# Mutating a nanobody against a Bacillus cereus YncE family protein

The target is a YncE family protein from Bacillus cereus, and the sequence used here may represent just one of its domains.

Target sequence: MAYVTHQNTYNVSIIDTSTNMVTTTVTVGTQPSGVAITPDGSLAYVVNRISNNVSVIDTSTNMVTTTVTVGDGPRGVAITPDGLFAYVTNQYSNNVSVIDTSSNTVIATVLVDSRPAGIAIK

The site spans loops and strands. Its loops present aromatic Tyr10 and Tyr92, aliphatic Ile50, charged Arg49 and Asp72, and polar Thr30, Gln31 and Ser51. Beside them lies a threonine-rich strand running from Val64 to Thr67.

The binder is a 120-residue nanobody, numbered sequentially rather than by an antibody scheme.

Starting sequence: QVQLQESGGGLVQAGGSLRLSCAASGSISSINAMGWYRQAPGKEREFVAGISSRGWADYADSVKGRFTISRDNDTVYLQMNSLKPEDTAVYYCAAEVQRRTRPPTVEIYWGQGTQVTVSS

Folding the sequences together gives this model.
Amino acid sequence: MAYVTHQNTYNVSIIDTSTNMVTTTVTVGTQPSGVAITPDGSLAYVVNRISNNVSVIDTSTNMVTTTVTVGDGPRGVAITPDGLFAYVTNQYSNNVSVIDTSSNTVIATVLVDSRPAGIAIK
Amino acid sequence: QVQLQESGGGLVQAGGSLRLSCAASGSISSINAMGWYRQAPGKEREFVAGISSRGWADYADSVKGRFTISRDNDTVYLQMNSLKPEDTAVYYCAAEVQRRTRPPTVEIYWGQGTQVTVSS
Repeated sequence: MAYVTHQNTYNVSIIDTSTNMVTTTVTVGTQPSGVAITPDGSLAYVVNRISNNVSVIDTSTNMVTTTVTVGDGPRGVAITPDGLFAYVTNQYSNNVSVIDTSSNTVIATVLVDSRPAGIAIK
Repeated sequence: QVQLQESGGGLVQAGGSLRLSCAASGSISSINAMGWYRQAPGKEREFVAGISSRGWADYADSVKGRFTISRDNDTVYLQMNSLKPEDTAVYYCAAEVQRRTRPPTVEIYWGQGTQVTVSS
């Protein structure tokens, strides 16, 4: 399954990768941008730029189960290889929110240089 | 329930200005982000501008520098300057409502739209 954000809508589209067909859409927030999936495939984290939050989707139900408030203008998200943390770049507050994926709470806010955008974790 | 009512549309010559208003009523305390979208004939509805609950705003590239979104409590505005024929569309106000349900729900409410026509 592939999860696709739509910046001109409020939605994430879900593509069945075996058929290459859109099967479902999920309403998340205003101006979805970054998306990342936990290594075990159980959760998708979708960044909503203008909502200033992250929608957490249970991939077995394709329902939003939690919404996590982060900084201003979030754009990118990456999840650690062990699946324990999600890092969200906050473009307009110049920091990174660190989310504990077990509690879905922000446990740290890391200051960075201005307008952080993309993020990847080795 | 949230109701949205747009006003301020009309006919204007290129280079002119219009100010759109969108008044929200009903359960407005649950509104998070608000925004403006537009749909020209034969085209998909597209994002124009949005404003967060904390007051920061973002814009589509096609309107940056010409349009300004602002928000005063339950009303959102779009100041449209230096209008072009390409800006002709029905403009829709939208409100993102965050519900404290289990699980949490997000609902998007739309106004009925207001026509903006820019003649050359």

Nothing here was measured: all structures and effects on binding come from computation. Each design is built on and compared with the baseline, the best design up to that point. Mutated positions always belong to the nanobody.

## Glu96→Asp

In CDR3, Glu96 hydrogen-bonds to the target's Thr30, including its backbone, and to Ser51. Shortening it to aspartate is computed to be strongly unfavorable. Asp96 keeps the charge and the same bonding partners, so the contacts do not explain the drop. A shorter side chain may reach those partners only with strain.

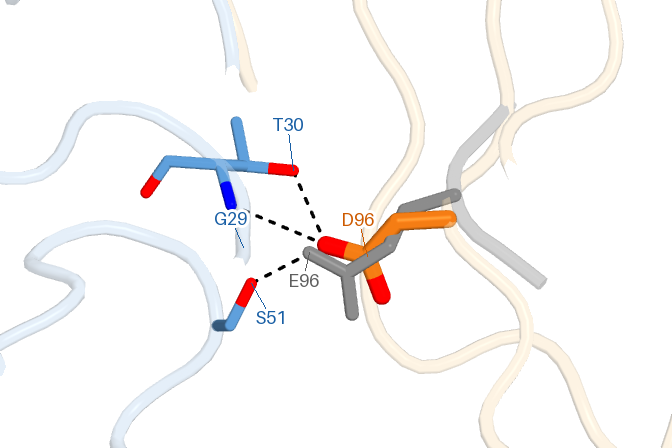
Glu96→Asp beside target Gly29, Thr30 and Ser51, with the old side chain gray, the new one orange and target residues blue. Dashes in these pictures mark polar contacts in a single prediction; only those that persist from model to model count as bonds in the text.

## Arg54→Leu + Asp58→Ser + Pro104→Arg

In CDR2, Arg54 forms a salt bridge with target Asp72 and bonds to the Val70 backbone, while Asp58 pairs with target Arg49 and touches Ile50. CDR3's Pro104 rests on target Thr65 and Thr66. Predicted affinity is much lower with the three mutations.

Leu54 only grazes the target, Ser58 bonds to target Gln31, and Arg104 makes a backbone hydrogen bond with Thr67. Losing both salt bridges is a plausible cause, although the individual effects cannot be separated.

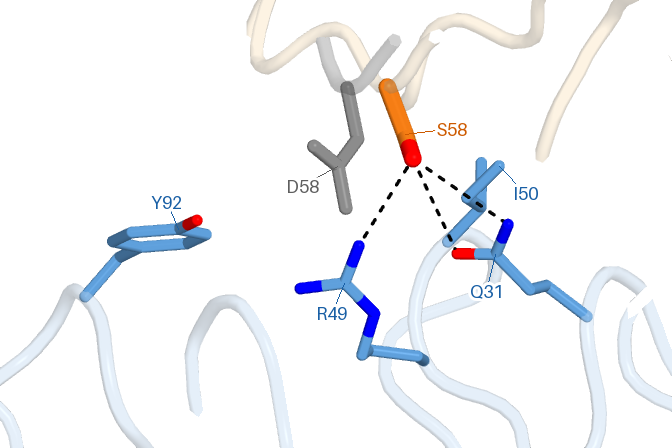
Asp58→Ser with target Gln31, Arg49, Ile50 and Tyr92.

## Asn32→Asp + Ser52→Arg + Pro104→Gly

CDR1's Asn32 bonds to the backbone of target Ser51, CDR2's Ser52 lies against Ile50, and Pro104 meets the threonine strand. This design ranks far worse. It yields no reliable binding pose, so neither new contacts nor a single culprit can be identified.

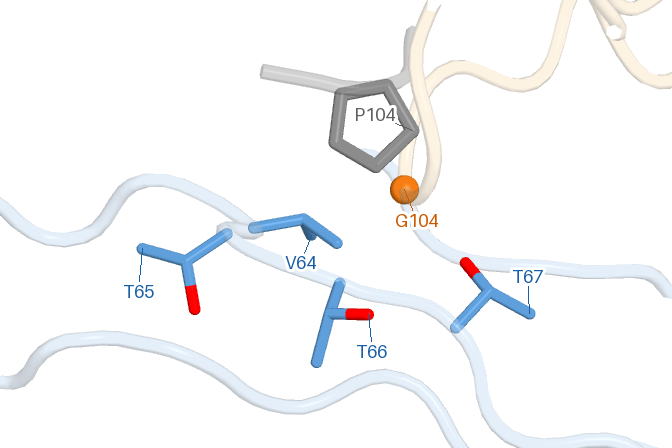
Pro104→Gly beside the target strand from Val64 to Thr67.

## Gly50→Gln

Gly50, in CDR2, has no side chain and scarcely reaches target Ile50. With glutamine here, the nanobody is a poorer predicted binder.

Gln50 contacts target Thr30 and bonds to Gln31, but the nanobody's Ala33 loses contact with Ile50, and its Asn32 and Tyr37 each lose a hydrogen bond. Glutamine may be too long to fit without disturbing its neighbors.

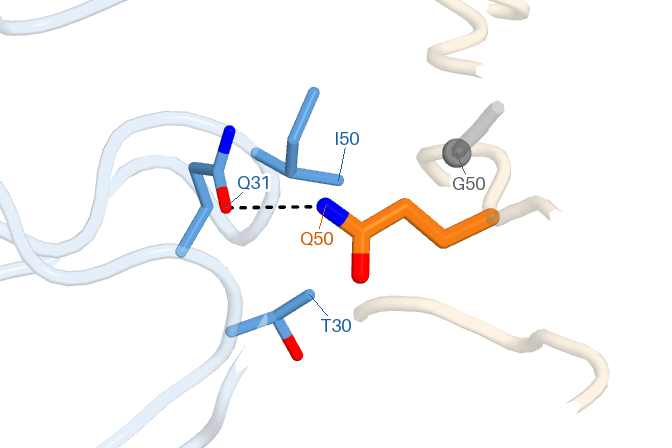
Gly50→Gln with target Thr30, Gln31 and Ile50.

## Asn32→Tyr + Glu96→Gln + Ile108→Trp

Asn32 and Glu96 both bond to target Ser51, Glu96 also holds Thr30, and CDR3's Ile108 leans on Tyr10. The combination is predicted to be severely damaging, and no dependable pose emerges. Two bulky aromatics and the loss of a charge arrive together, and any of them could be responsible.

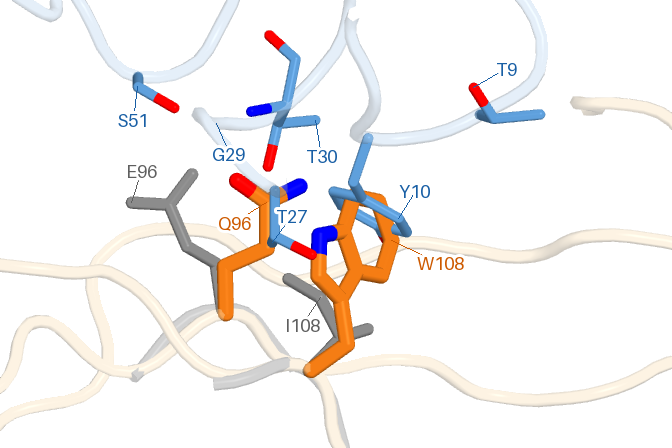
Ile108→Trp and Glu96→Gln overlaid on the baseline pose, near target Tyr10, Thr30 and Ser51.

## Arg54→Phe

Arg54, the partner of target Asp72 and the Val70 backbone, now changes alone. The design ranks much worse. Phe54 makes only glancing contact with target Asn52 and Asp72, and the nanobody's Pro104 loses its packing on the strand. A nonpolar ring offers a carboxylate neither charge nor a hydrogen-bond donor, which probably accounts for much of the loss.

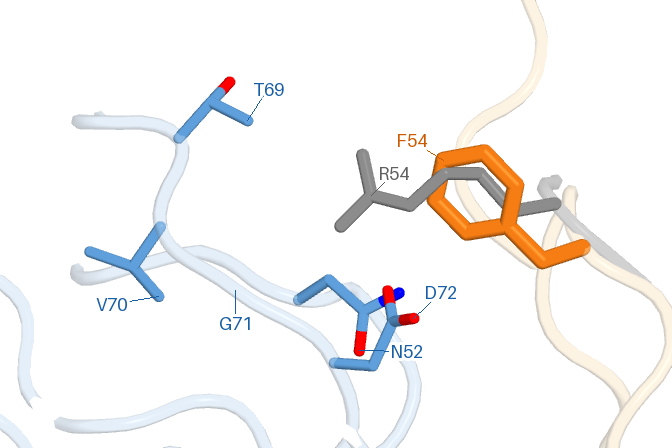
Arg54→Phe near target Asn52, Val70 and Asp72.

## Gly50→Asn

Gly50, with its faint contact to target Ile50, this time becomes asparagine. The mutation is computed to be favorable and enters the baseline.

Asn50 nestles against target Thr30 and Ile50. The nanobody's Asp58 gains a bond to Gln31, and its Ala33 shifts from Ile50 to Ser51. One methylene shorter than glutamine, asparagine seems to fill this space more comfortably. Size is the likelier explanation, since several surrounding contacts change similarly with either amide.

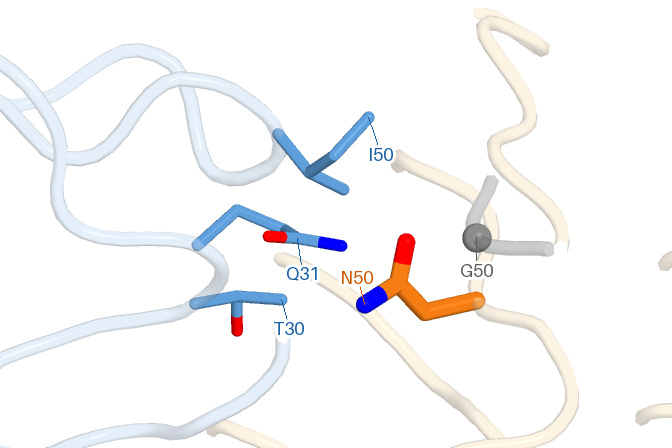
Gly50→Asn with target Thr30, Gln31 and Ile50.

## Arg54→Lys

In the new baseline, Arg54 lies against target Asp72 and forms a salt bridge with it. Lysine is predicted to be tolerated, with no clear gain, so arginine stays. Lys54 reproduces both contacts, suggesting that arginine's particular shape is dispensable.

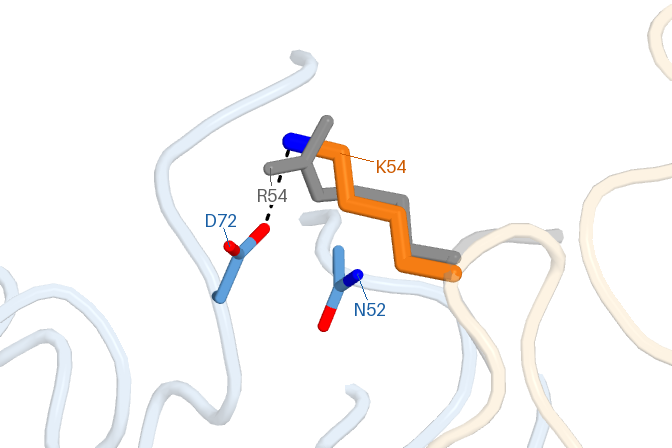
Arg54→Lys with target Asn52 and Asp72.

## Arg54→Asn

The same partner of target Asp72 is replaced with a short, neutral amide. Predicted affinity is about the same, and the baseline stands. Asn54 trades the salt bridge for a hydrogen bond to Asp72. Taken with lysine and phenylalanine, this implies that the position needs a hydrogen-bond donor more than a positive charge.

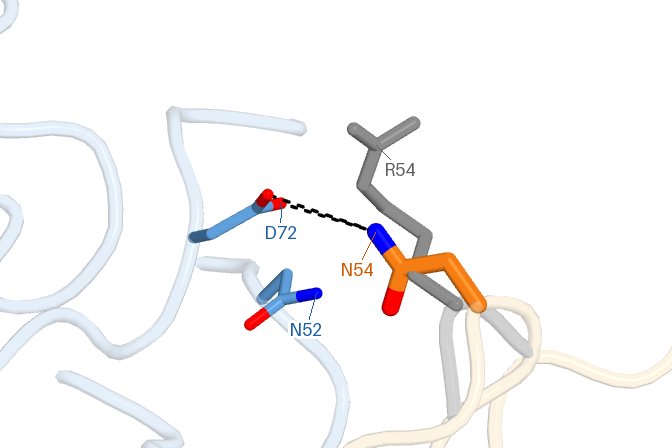
Arg54→Asn with target Asn52 and Asp72.

## Ala33→Val + Ala94→Glu + Pro104→Gln

CDR1's Ala33 fits against target Thr30 and Ser51, and CDR3's Ala94 against Tyr10. Pro104 now makes a backbone hydrogen bond with target Thr67. This design is a far poorer predicted binder, with no trustworthy pose. Enlarging two alanines in close contact with the target could crowd the interface, though no one mutation is isolated.

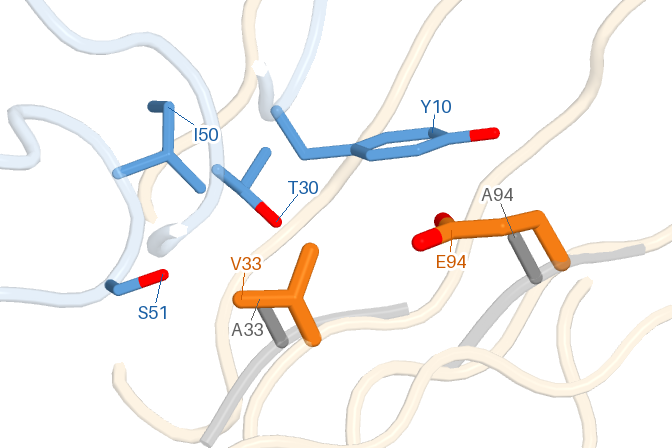
Ala33→Val and Ala94→Glu near target Tyr10, Thr30, Ile50 and Ser51.

## Ala33→Gly + Arg54→Ala + Pro103→Leu

Ala33 touches target Thr30 and Ser51, Arg54 pairs with Asp72, and CDR3's Pro103 sits on Thr66. Together the mutations are computed to be highly unfavorable.

Gly33 merely brushes the target, and neither Ala54 nor Leu103 holds a stable contact. The nanobody also loses the bonds from Glu96 to target Asn53 and from Pro104 to Thr67. The damage may be cumulative, as several parts of the interface loosen at once.

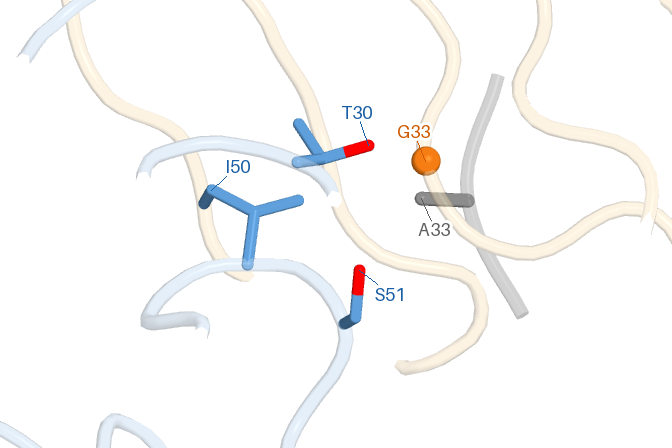
Ala33→Gly with target Thr30, Ile50 and Ser51.

## Glu96→Tyr + Pro103→Ser + Thr105→Leu

Within CDR3, Glu96 bonds to target Thr30, Ser51 and Asn53, while Pro103 and Thr105 both contact Thr66. The design ranks far below the baseline and has no convincing pose. Tyrosine would be unlikely to reproduce glutamate's bonding network, but the other two mutations may contribute.

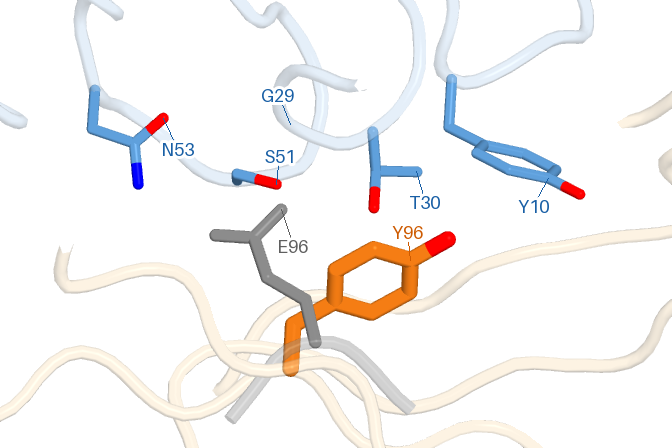
Glu96→Tyr near target Thr30, Ser51 and Asn53.

## Pro104→Gln

Pro104 holds target Thr67 through a backbone-to-backbone bond. Glutamine alone leaves predicted affinity essentially unchanged and is not carried forward.

The bond survives, as expected of an interaction that uses no side chain. The nanobody's Thr105 gains contact with target Val64 and Thr65, while its Pro103 leaves Thr66. This tolerance suggests that the earlier triple containing Gln104 suffered from Val33, Glu94 or the combination.

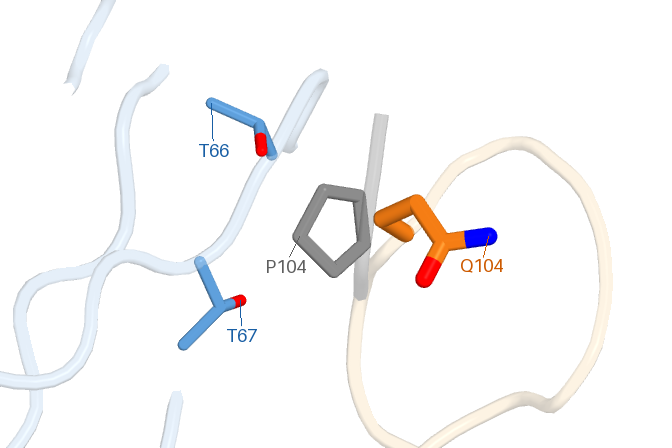
Pro104→Gln beside target Thr66 and Thr67.

## Ser52→Gly + Ala94→Pro + Pro104→Lys

Ser52 touches target Ile50, Ala94 touches Tyr10, and Pro104 bonds to the Thr67 backbone. The set is predicted to be advantageous, and all three mutations join the baseline.

Gly52 has little contact with Ile50, Pro94 stays against Tyr10, and Lys104 retains the backbone bond. The nanobody's Tyr37 switches its hydrogen bond from Tyr10 to the target's Asn8 backbone, and Thr105 extends onto Val64 and Thr65. That extension also occurs with Gln104 without benefit, so it is unlikely to be the whole explanation. Altered backbone flexibility may help, but no single mutation can take the credit.

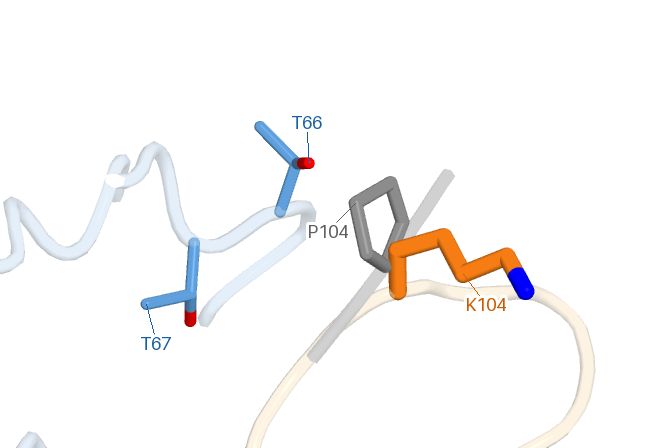
Pro104→Lys beside target Thr66 and Thr67.

## Gly52→Pro

Gly52 only skims target Ile50. Proline ranks worse, so glycine remains. Pro52 does pack against Ile50, but the nanobody's Asp58 loses its own contact with that residue. The rigid ring may force CDR2 into a less suitable shape.

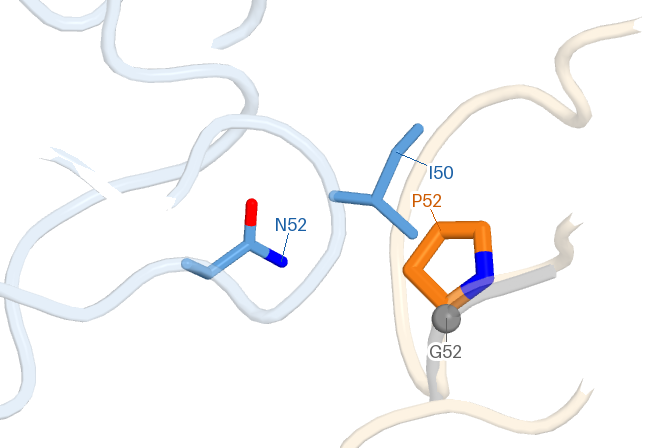
Gly52→Pro with target Ile50 and Asn52.

## Asn50→Gly

Asn50 packs against target Thr30 and Ile50 and, in this baseline, bonds to Gln31. Restoring glycine makes predicted affinity much lower. Only a faint contact with Ile50 remains, and the nanobody's Asn32 and Val106 lose their contacts with target Ser51 and Thr67. The reversal supports the idea that asparagine fills a gap and steadies the wider interface.

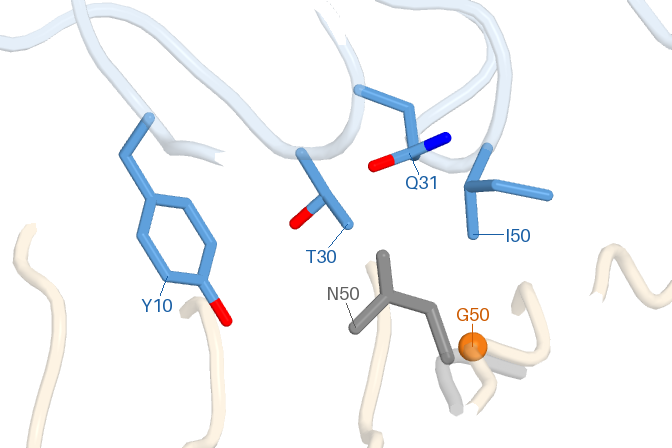
Asn50→Gly with target Tyr10, Thr30, Gln31 and Ile50.

## The resulting nanobody

The best design carries Gly50→Asn + Ser52→Gly + Ala94→Pro + Pro104→Lys. It ranks better than the starting nanobody, and its interface is modelled with confidence.

Final sequence: QVQLQESGGGLVQAGGSLRLSCAASGSISSINAMGWYRQAPGKEREFVANIGSRGWADYADSVKGRFTISRDNDTVYLQMNSLKPEDTAVYYCPAEVQRRTRPKTVEIYWGQGTQVTVSS

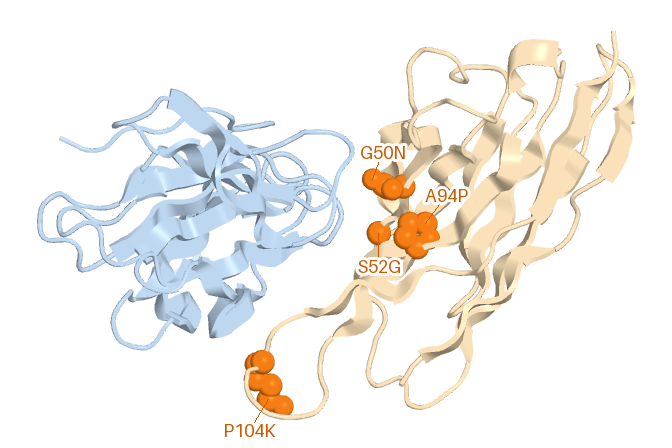
The whole final complex, with the target pale blue, the nanobody pale orange and the side chains that differ from the start as orange spheres.

## What this target wants from a binder

The predictions favor closely fitted polar side chains around target Thr30, Gln31, Ile50 and Ser51. On the nanobody, that means asparagine at 50 and glutamate at 96, where a difference of one methylene is costly. Position 54 needs a donor for target Asp72, and arginine, lysine and asparagine serve about equally.

The modelled interface also uses the nanobody's Asp58 against target Arg49, Trp56 against Asp72 and Tyr92, and Tyr37, Pro94, Ile108 and Trp110 around Tyr10, although none is tested alone. Position 104 binds target Thr67 through its backbone and accepts varied side chains, while Thr105 and Val106 pack along the same strand.

The predictions argue against glycine or glutamine at 50, proline at 52, nonpolar residues at 54 and a shortened acid at 96. Evidence from combined mutations more tentatively favors keeping alanine at 33 and a compact, uncharged residue at 94.